Reading an antibody interface with a bacterial glyoxalase

We begin with an antibody Fv, made of heavy (HC) and light (LC) variable domains, set against a bacterial glyoxalase. Every structure and every change in binding here comes from computation, not experiment.

Target: MRIGFVRVFVSDFKKSIEFYTRTLGMELDYTDGCYWAQFKSGDDVSLAIESCEPARMEEGSKLVGRFVGVTLLVEDISKTYTQLCDKQVEFTGPPEKQSWGGTLAHFKDPSGNVLTIMESKS

Starting design: VH: EVQLVESGGGLVQPGGSLRLSCAASGFTFKKYDIHWVRQAPGKGLEWVAYIAPKRGYTSYADSVKGRFTISADTSKNTAYLQMNSLRAEDTAVYYCAREPILVTVDEIDNLTDAFDYWGQGTLVTVSS VL: DIQMTQSPSSLSASVGDRVTITCRASQSIGDDLAWYQQKPGKAPKLLIYSASYLQSGVPSRFSGSRSGTDFTLTISSLQPEDFATYYCQQRDYSTVTFGQGTKVEIK

This is the structural model for those sequences.
């Protein structure tokens, strides 16, 4: 048993593909209709976006626009924050150091999902 | 030139089996999902099944679940429909059709949820 | 499953007429709808995708539009070669649904 995918539910599928690729810099692997897009991860756990639109309405609508618990590691959070702000990414606040020592910032995707960047200097 | 060529149709008794083939050429097979769509004589179009050759995912219409199996051989650029436990209502022309997938965001306008090429079909007749 | 209700089931029109065919989705599908033309004895041919985008090689007299869950295929000036059956199609997450078809007969 291993983790294969982390699924993020979205309400505007094509706009979300452009956000995760052009804005966040992820590389598209493939799609399945206008309902599934998977991003390349090498040997890592894959991120996927999944449309909550038409066929998944009752269940899917409750899964969009939430804090999704996805943390993206970055080497220089101040630089990444500035770059993403220049691309009009909505952050809930600037990078802040936490009491446990990590430095985090949270941002929204086009569907209102909240993701996290965290500094991880190598 | 893009081509989809169906084969394997014919006359079969109820309860029998047939295997249809959809041979593809003129395009990158893994950049497309392959669908089977059937049309009973004098009737409309009915979707049957699809396979995503790149990831091996399959899906079936409720009317054929448990009886039909779709597969692909990417080395031969061919999709197959194994039809078991055939019934009179399975009598139809069977078309294969392709649906573009997206592998680069620069081509996002190609993501249409539509079938841009169809084969000419193969007739399956199920009668005693 | 999403149901696609297509109307009319058949129509007769003269060359030069404006023809309108409607397809209604049982629930919201956005612009995720295609139109096909099928002539007797031939495979279907894609006309319109994403509700309103004309497929390459399709004459400009064909157009598509959406209002809510109602989708319309319009032929602005019917030609003799437009005698055919027309189908709408949408794709759900893992399944595909076609409308029942509209047969267009030229008087």
């Amino acid at each position: 048993m291993r983790i294969g995918f982390v699924r993020v539910f979205v309400s505007d599928f094509k706009k979300s593909i452009e956000f995760y690729t052009r804005t966040l810099g992820m590389e598209l692997d493939y799609t399945d209709g206008c309902y599934w897009a998977q991003f390349k991860s090498g040997d890592d756990v894959s991120l996927a976006i999944e449309s909550c639109e038409p066929a998944r309405m009752e269940e899917g609508s409750k899964l969009v626009g939430r804090f999704v618990g996805v943390t993206l590691l970055v080497e220089d959070i101040s630089k990444t924050y500035t770059q993403l702000c220049d691309k009009q990414v909505e952050f809930t606040g600037p990078p802040e150091k936490q009491s446990w020592g990590g430095t985090l910032a949270h941002f929204k995707d086009p569907s209102g999902n909240v993701l996290t960047i965290m500094e991880s200097k190598s | 030139e893009v081509q989809l060529v169906e084969s394997g149709g014919g006359l079969v008794q109820p309860g029998g089996s047939l295997r249809l083939s959809c041979a593809a050429s003129g395009f990158t097979f893994k950049k497309y999902d392959i669908h089977w769509v059937r049309q009973a004589p004098g009737k409309g179009l009915e979707w049957v099944a699809y396979i995503a050759p790149k990831r091996g995912y399959t899906s079936y219409a409720d009317s054929v679940k448990g009886r039909f199996t779709i597969s692909a051989d990417t080395s031969k650029n061919t999709a197959y429909l194994q039809m078991n436990s055939l019934r009179a209502e399975d009598t139809a022309v069977y078309y294969c059709a392709r649906e573009p997938i997206l592998v680069t965001v620069d081509e996002i306008d190609n993501l249409t949820d539509a079938f841009d090429y169809w084969g000419q079909g193969t007739l399956v007749t199920v009668s005693s | 499953d999403i149901q696609m209700t297509q109307s009319p089931s058949s129509l007769s029109a003269s060359v030069g007429d404006r023809v309108t065919i409607t397809c209604r989705a049982s629930q919201s599908i956005g612009d995720d709808l295609a139109w096909y033309q099928q002539k007797p004895g031939k495979a279907p041919k894609l006309l319109i995708y994403s509700a309103s985008y004309l497929q390459s090689g399709v004459p400009s007299r064909f157009s598509g539009s959406r209002s809510g869950t109602d989708f319309t295929l319009t032929i602005s000036s019917l030609q003799p070669e437009d005698f055919a059956t027309y189908y709408c199609q949408q794709r759900d997450y893992s399944t595909v649904t076609f409308g029942q078809g509209t047969k267009v007969e030229i008087k």

Residues are numbered sequentially along each chain, not by an antibody convention. The long CDR-H3 loop reaches from the target's strand at Thr31 to its helix running from Phe13 to Arg22. CDR-H2 sits by the target's Tyr30 and Asp32, while the LC meets its Tyr35, Glu50 and Pro54. Each variant is built on the best design so far and compared with it.

HC Tyr50, in CDR-H2, donates a hydrogen bond to the target's Asp32. What happens with Y50W? Predicted affinity decreases sharply, and the complex has no reliable modelled arrangement. Tryptophan can also donate a hydrogen bond, but from a different place on a larger ring, so it probably cannot reproduce the tyrosine's geometry.

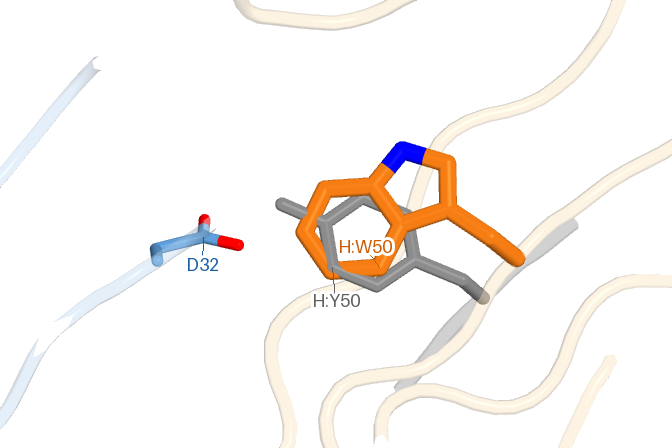
HC Y50W beside the target's Asp32, with the old side chain gray, the new one orange and target residues blue. Each close-up shows one of several predicted models, with close polar atoms joined by dashes; a bond that most other predictions lack is treated as absent in the text.

LC Tyr93, in CDR-L3, rests against the target's Tyr35 and Glu50 and hydrogen bonds to the latter. How does Y93D fare? There is a large decrease in predicted affinity, with no dependable pose to inspect. Aspartate would bring a negative charge toward Glu50, making repulsion a plausible cause.

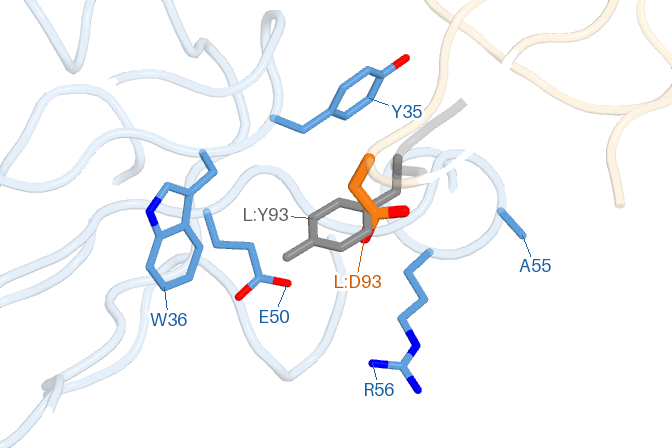
LC Y93D with the target's Tyr35, Trp36, Glu50, Ala55 and Arg56.

In CDR-H3, HC Ile108 lies along the target's helix, touching Lys14, Ile17 and Glu18. What would you expect from I108N? Predicted affinity decreases steeply, and the binder's placement becomes uncertain. Although two of those neighbors are charged, their carbon stems and Ile17 offer a greasy surface that an amide probably covers poorly.

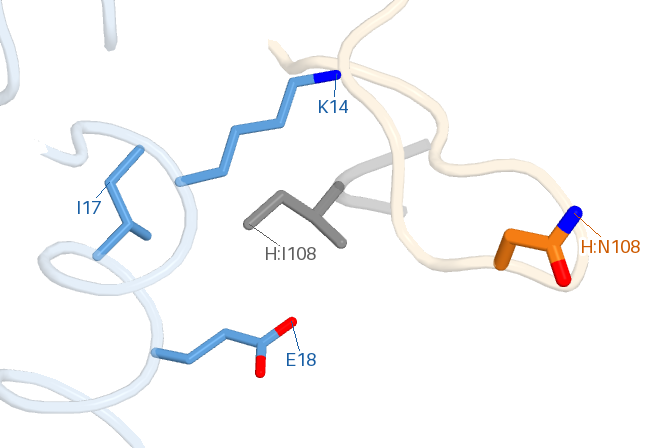
HC I108N, laid onto the earlier design's pose, with the target's Lys14, Ile17 and Glu18.

What about I108D, which puts a negative charge where that HC isoleucine meets the target's Lys14, Ile17 and Glu18? Again predicted affinity decreases greatly, without a trustworthy pose. Any attraction to Lys14 seems insufficient to replace the nonpolar contact, and Glu18 may repel the new carboxylate.

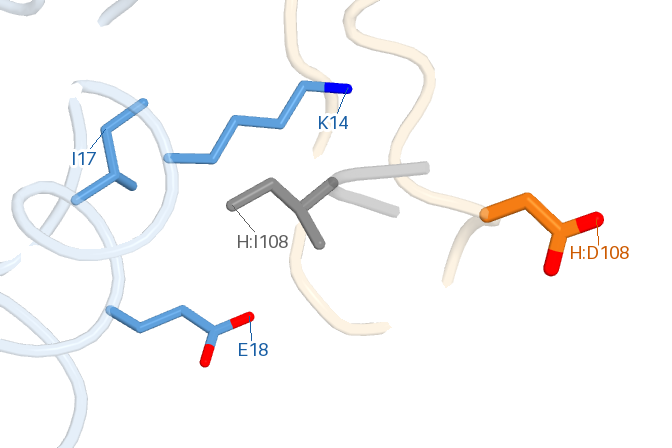
HC I108D, laid onto the earlier design's pose, with the target's Lys14, Ile17 and Glu18.

LC Ser28, in CDR-L1, only grazes the target's Pro54 and Met57. Does S28P make a difference? Predicted affinity is essentially unchanged. The proline brushes Pro54 alone, and this position seems too peripheral for the stiffer residue to matter. Serine stays.

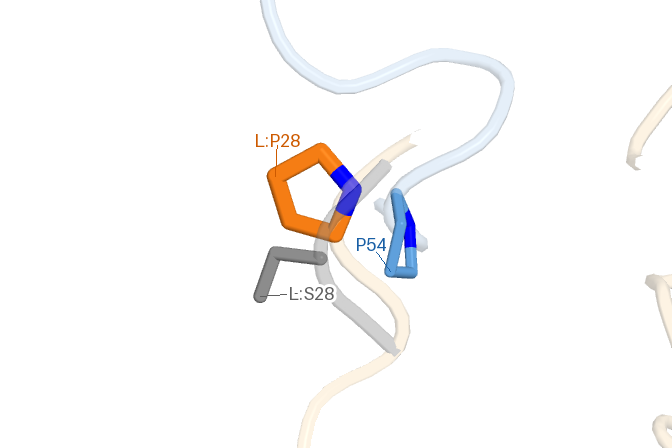
LC S28P near the target's Pro54.

Return to HC Tyr50 and its hydrogen bond with the target's Asp32. What follows from Y50F, which keeps the ring and removes the hydroxyl? The result is a large decrease in predicted affinity and an unresolved binding geometry. Since only the hydroxyl differs, its bond to Asp32 is probably essential. Together with the tryptophan variant, this suggests that an aromatic ring is not enough without a well-placed donor.

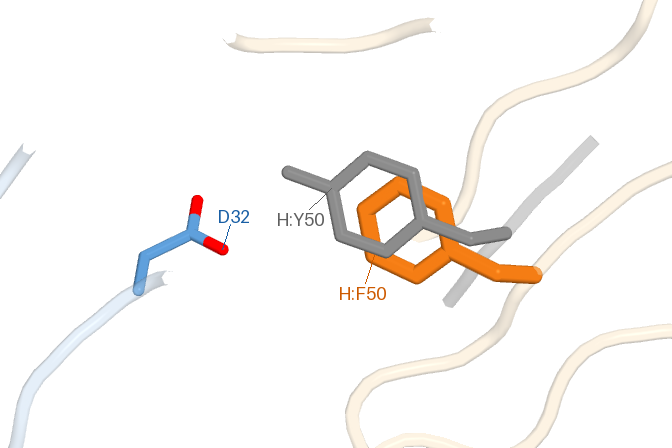
HC Y50F beside the target's Asp32.

Threonine branches near the backbone, as isoleucine does. How does HC I108T do against the target's Lys14, Ile17 and Glu18? Predicted affinity decreases heavily, and no convincing pose emerges. Threonine, asparagine and aspartate are all more polar than isoleucine and offer less hydrocarbon, so the likely requirement is nonpolar bulk against the helix.

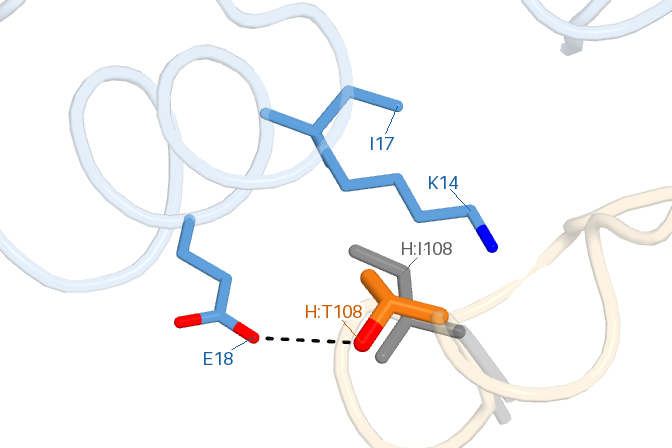
HC I108T with the target's Lys14, Ile17 and Glu18.

HC Arg55, in CDR-H2, leans on the target's Tyr30 and forms a salt bridge with its Asp32. What does R55W do? It brings a steep decrease in predicted affinity and leaves the docking in doubt. Tryptophan might lie against a tyrosine, but it cannot supply the positive charge, and its rigid bulk may also be hard to fit.

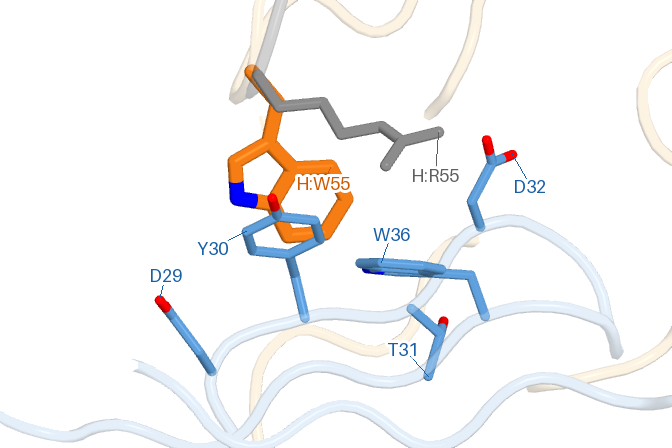
HC R55W, laid onto the earlier design's pose, with the target's Asp29, Tyr30, Thr31, Asp32 and Trp36.

HC Ile101, in CDR-H3, makes only glancing contact with the target's Tyr30 and Thr31. What comes of I101N? Predicted affinity increases, and this variant becomes the best design so far. The asparagine hydrogen bonds to the target's backbone at Thr31 and Gly33 and to the Thr31 side chain, while fitting against Thr31 and Asp32.

Elsewhere, HC Ala52, Arg55 and Val105 gain contact with the target's Asp32, Trp36 and Ile17, respectively, while HC Asp113 loses touch with its Gly33. The amide probably satisfies polar groups that isoleucine could not. Notice that the same exchange has opposite effects at HC 101 and 108, which face different kinds of surface.

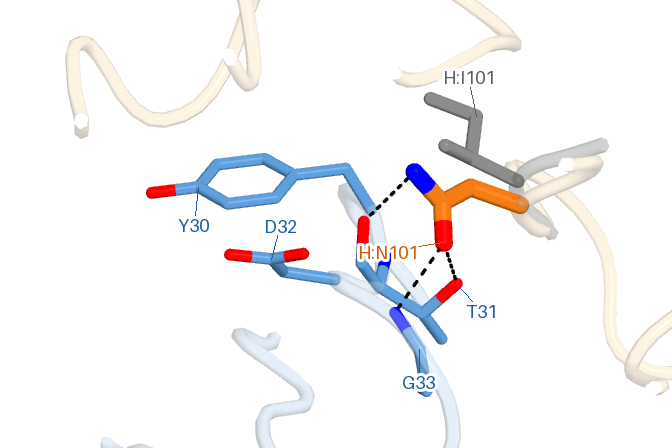
HC I101N with the target's Tyr30, Thr31, Asp32 and Gly33.

With HC Asn101 in place, consider HC Lys31 in CDR-H1, which has no lasting contact with the target. What is the effect of K31L? Predicted affinity stays about level. Leucine finds no steady partner either, and HC Leu111 loses its close contact with the target's Lys14 at no evident cost. The substitution is not kept.

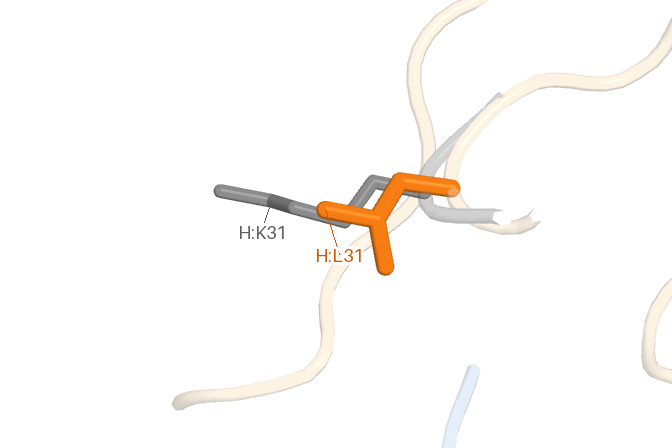
HC K31L, with no target residue close enough to be drawn.

HC Asp106, in CDR-H3, forms a salt bridge with Arg22 on the target's helix. What if D106E lengthens the side chain while keeping its charge? There is no appreciable change in predicted affinity. The glutamate only skims Arg22, which suggests that the original bridge contributes little, or that looser attraction serves equally well. Aspartate remains.

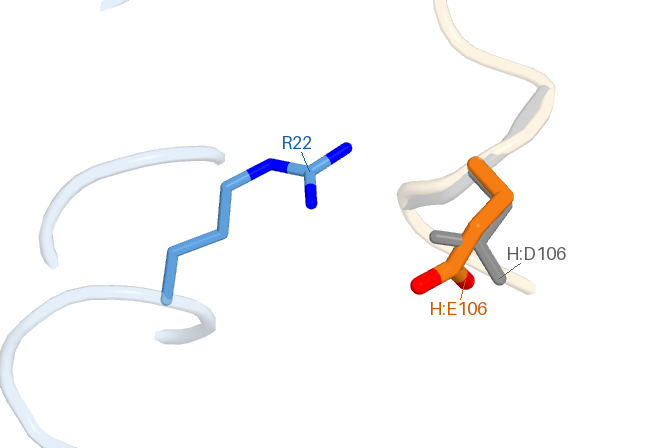
HC D106E near the target's Arg22.

LC Arg91, in CDR-L3, presses against the target's Asp32 and forms a salt bridge with it, while its backbone hydrogen bonds to the target's Tyr35. Where does R91H leave us? Predicted affinity decreases dramatically, and the pose cannot be established. Histidine is shorter and mostly uncharged at neutral pH, so it probably cannot engage Asp32 as arginine does.

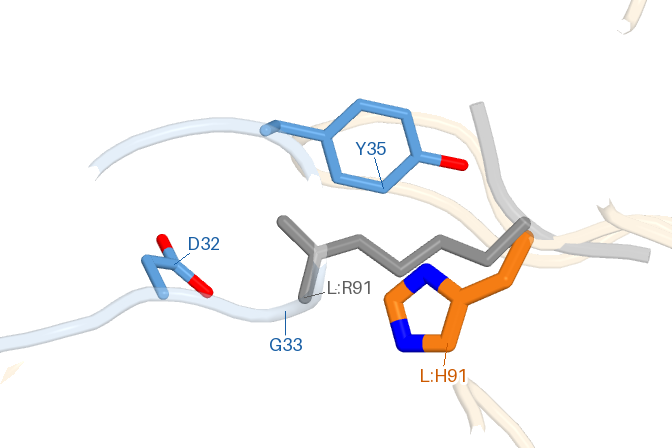
LC R91H with the target's Asp32, Gly33 and Tyr35.

And LC R91K, which offers another positive side chain in place of the arginine touching the target's Asp32 and Tyr35? Here too the decrease in predicted affinity is large. Yet lysine keeps both the salt bridge and the backbone hydrogen bond. What disappears is close packing around Asp32, both at this position and from HC Tyr50, Ala52 and Arg55. Arginine's broad, flat tip may organize this cluster in a way that charge alone cannot. A retained salt bridge does not guarantee an equivalent interface.

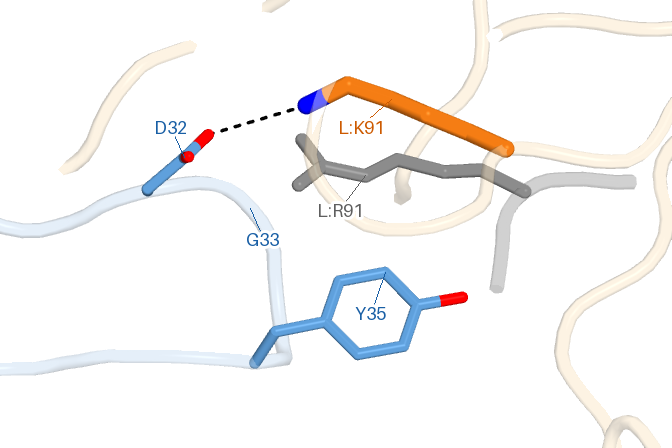
LC R91K with the target's Asp32, Gly33 and Tyr35.

In the best design so far, LC Tyr93 lies against the target's Tyr35, Glu50 and Arg56. What happens with Y93S? Predicted affinity holds roughly steady, and tyrosine is retained. Serine still touches Tyr35 and hydrogen bonds to the target's Glu53 through both side chain and backbone, perhaps compensating for the missing ring. This points to charge rather than small size as the trouble with aspartate, although that variant was made before HC Asn101 was present.

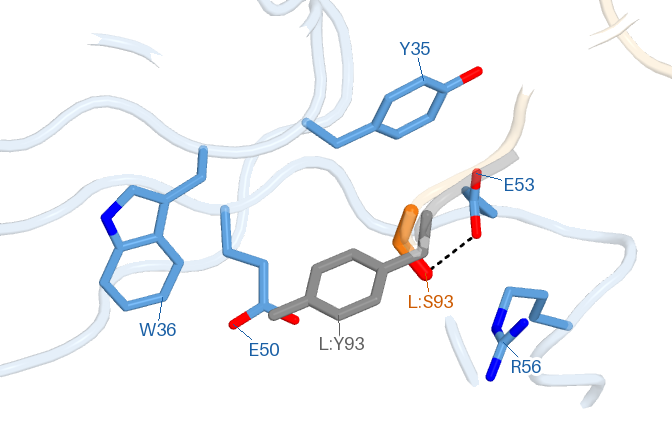
LC Y93S with the target's Tyr35, Trp36, Glu50, Glu53 and Arg56.

HC Leu102, in CDR-H3, touches the target's Leu28 and Thr31, and its backbone hydrogen bonds to both the backbone and side chain of Thr31. How does L102V turn out? Predicted affinity increases, so valine joins Asn101 in the best design so far.

Valine preserves the Thr31 interactions but no longer reaches Leu28. HC Ile108 and Leu111 also lose contact with the target's Glu18 and Phe13, respectively, and LC Asp92 comes near the like-charged target Glu53. These contacts do not explain the gain. One possibility is that valine, which favors an extended backbone, steadies the pairing with the target's strand.

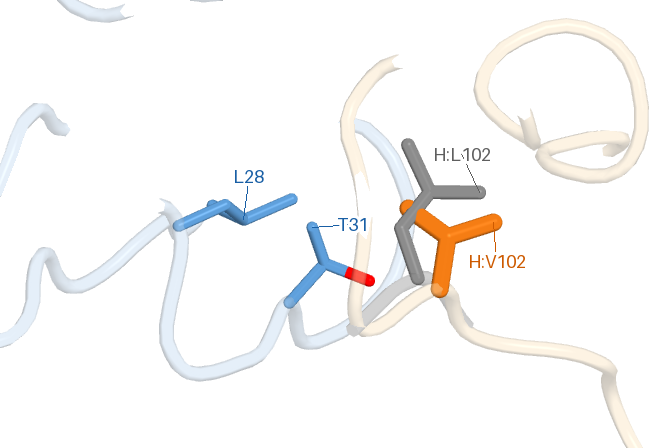
HC L102V with the target's Leu28 and Thr31.

HC Asn101 hydrogen bonds to the target's Thr31 and Gly33 and nestles against its Asp32. What does N101R do beside that acidic residue? Predicted affinity decreases by a wide margin, and asparagine stays. Arginine does form a salt bridge with Asp32, contacts and hydrogen bonds to Tyr30, and keeps a bond to the Thr31 backbone. However, the bonds to Gly33 and the Thr31 side chain are gone.

Nearby, HC Arg55 takes over the bridge to the target's Asp29 from HC Lys54, HC Tyr57 replaces Lys54 against the target's Tyr30, and HC Tyr50 loses its packing with Asp32. The long side chain seems to disturb a site better suited to a compact amide.

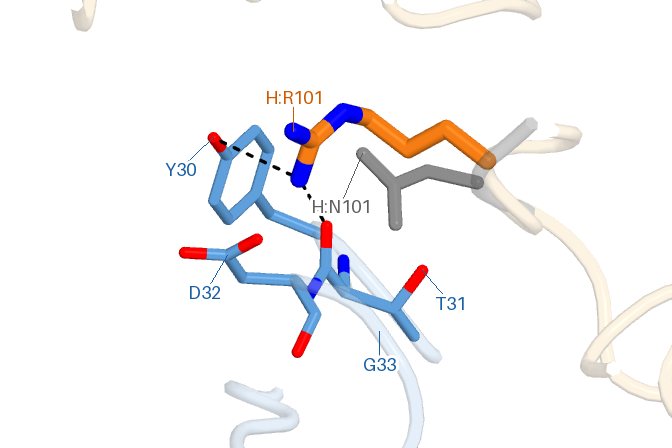
HC N101R with the target's Tyr30, Thr31, Asp32 and Gly33.

The best design overall carries HC I101N/L102V. Its predicted affinity is far higher than that of the starting design, and its interface is modelled with confidence.

Final design: VH: EVQLVESGGGLVQPGGSLRLSCAASGFTFKKYDIHWVRQAPGKGLEWVAYIAPKRGYTSYADSVKGRFTISADTSKNTAYLQMNSLRAEDTAVYYCAREPNVVTVDEIDNLTDAFDYWGQGTLVTVSS VL: DIQMTQSPSSLSASVGDRVTITCRASQSIGDDLAWYQQKPGKAPKLLIYSASYLQSGVPSRFSGSRSGTDFTLTISSLQPEDFATYYCQQRDYSTVTFGQGTKVEIK

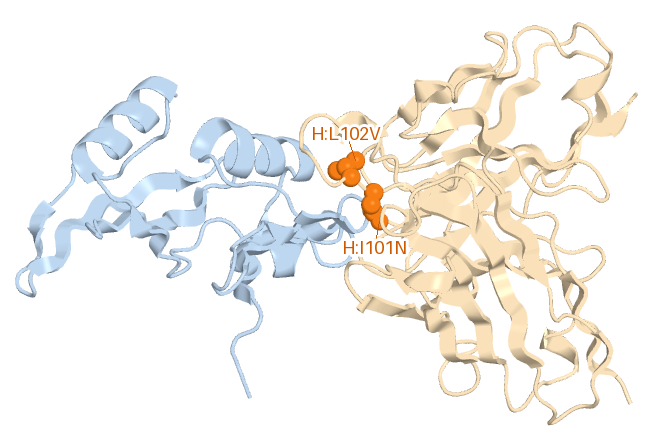
The whole final complex, with the target pale blue, the binder pale orange and the side chains that differ from the start as orange spheres.

So what does this target want from a binder? Around its Asp32, the predictions favor the hydroxyl of HC Tyr50 together with HC Arg55 and LC Arg91, where even lysine is a poor substitute. Along its Thr31 to Gly33 stretch, they favor a compact hydrogen-bonding amide at HC 101, followed by valine at HC 102 with its backbone paired to Thr31. Against the helix at Lys14 and Ile17, they favor nonpolar bulk such as HC Ile108.

There appears to be more freedom at LC 28, HC 31 and HC 106, and LC 93 accepts either tyrosine or serine. The predictions argue against a negative charge at LC 93, small polar residues at HC 108, replacing the side chains that grip the target's Asp32, and crowding it with another arginine at HC 101.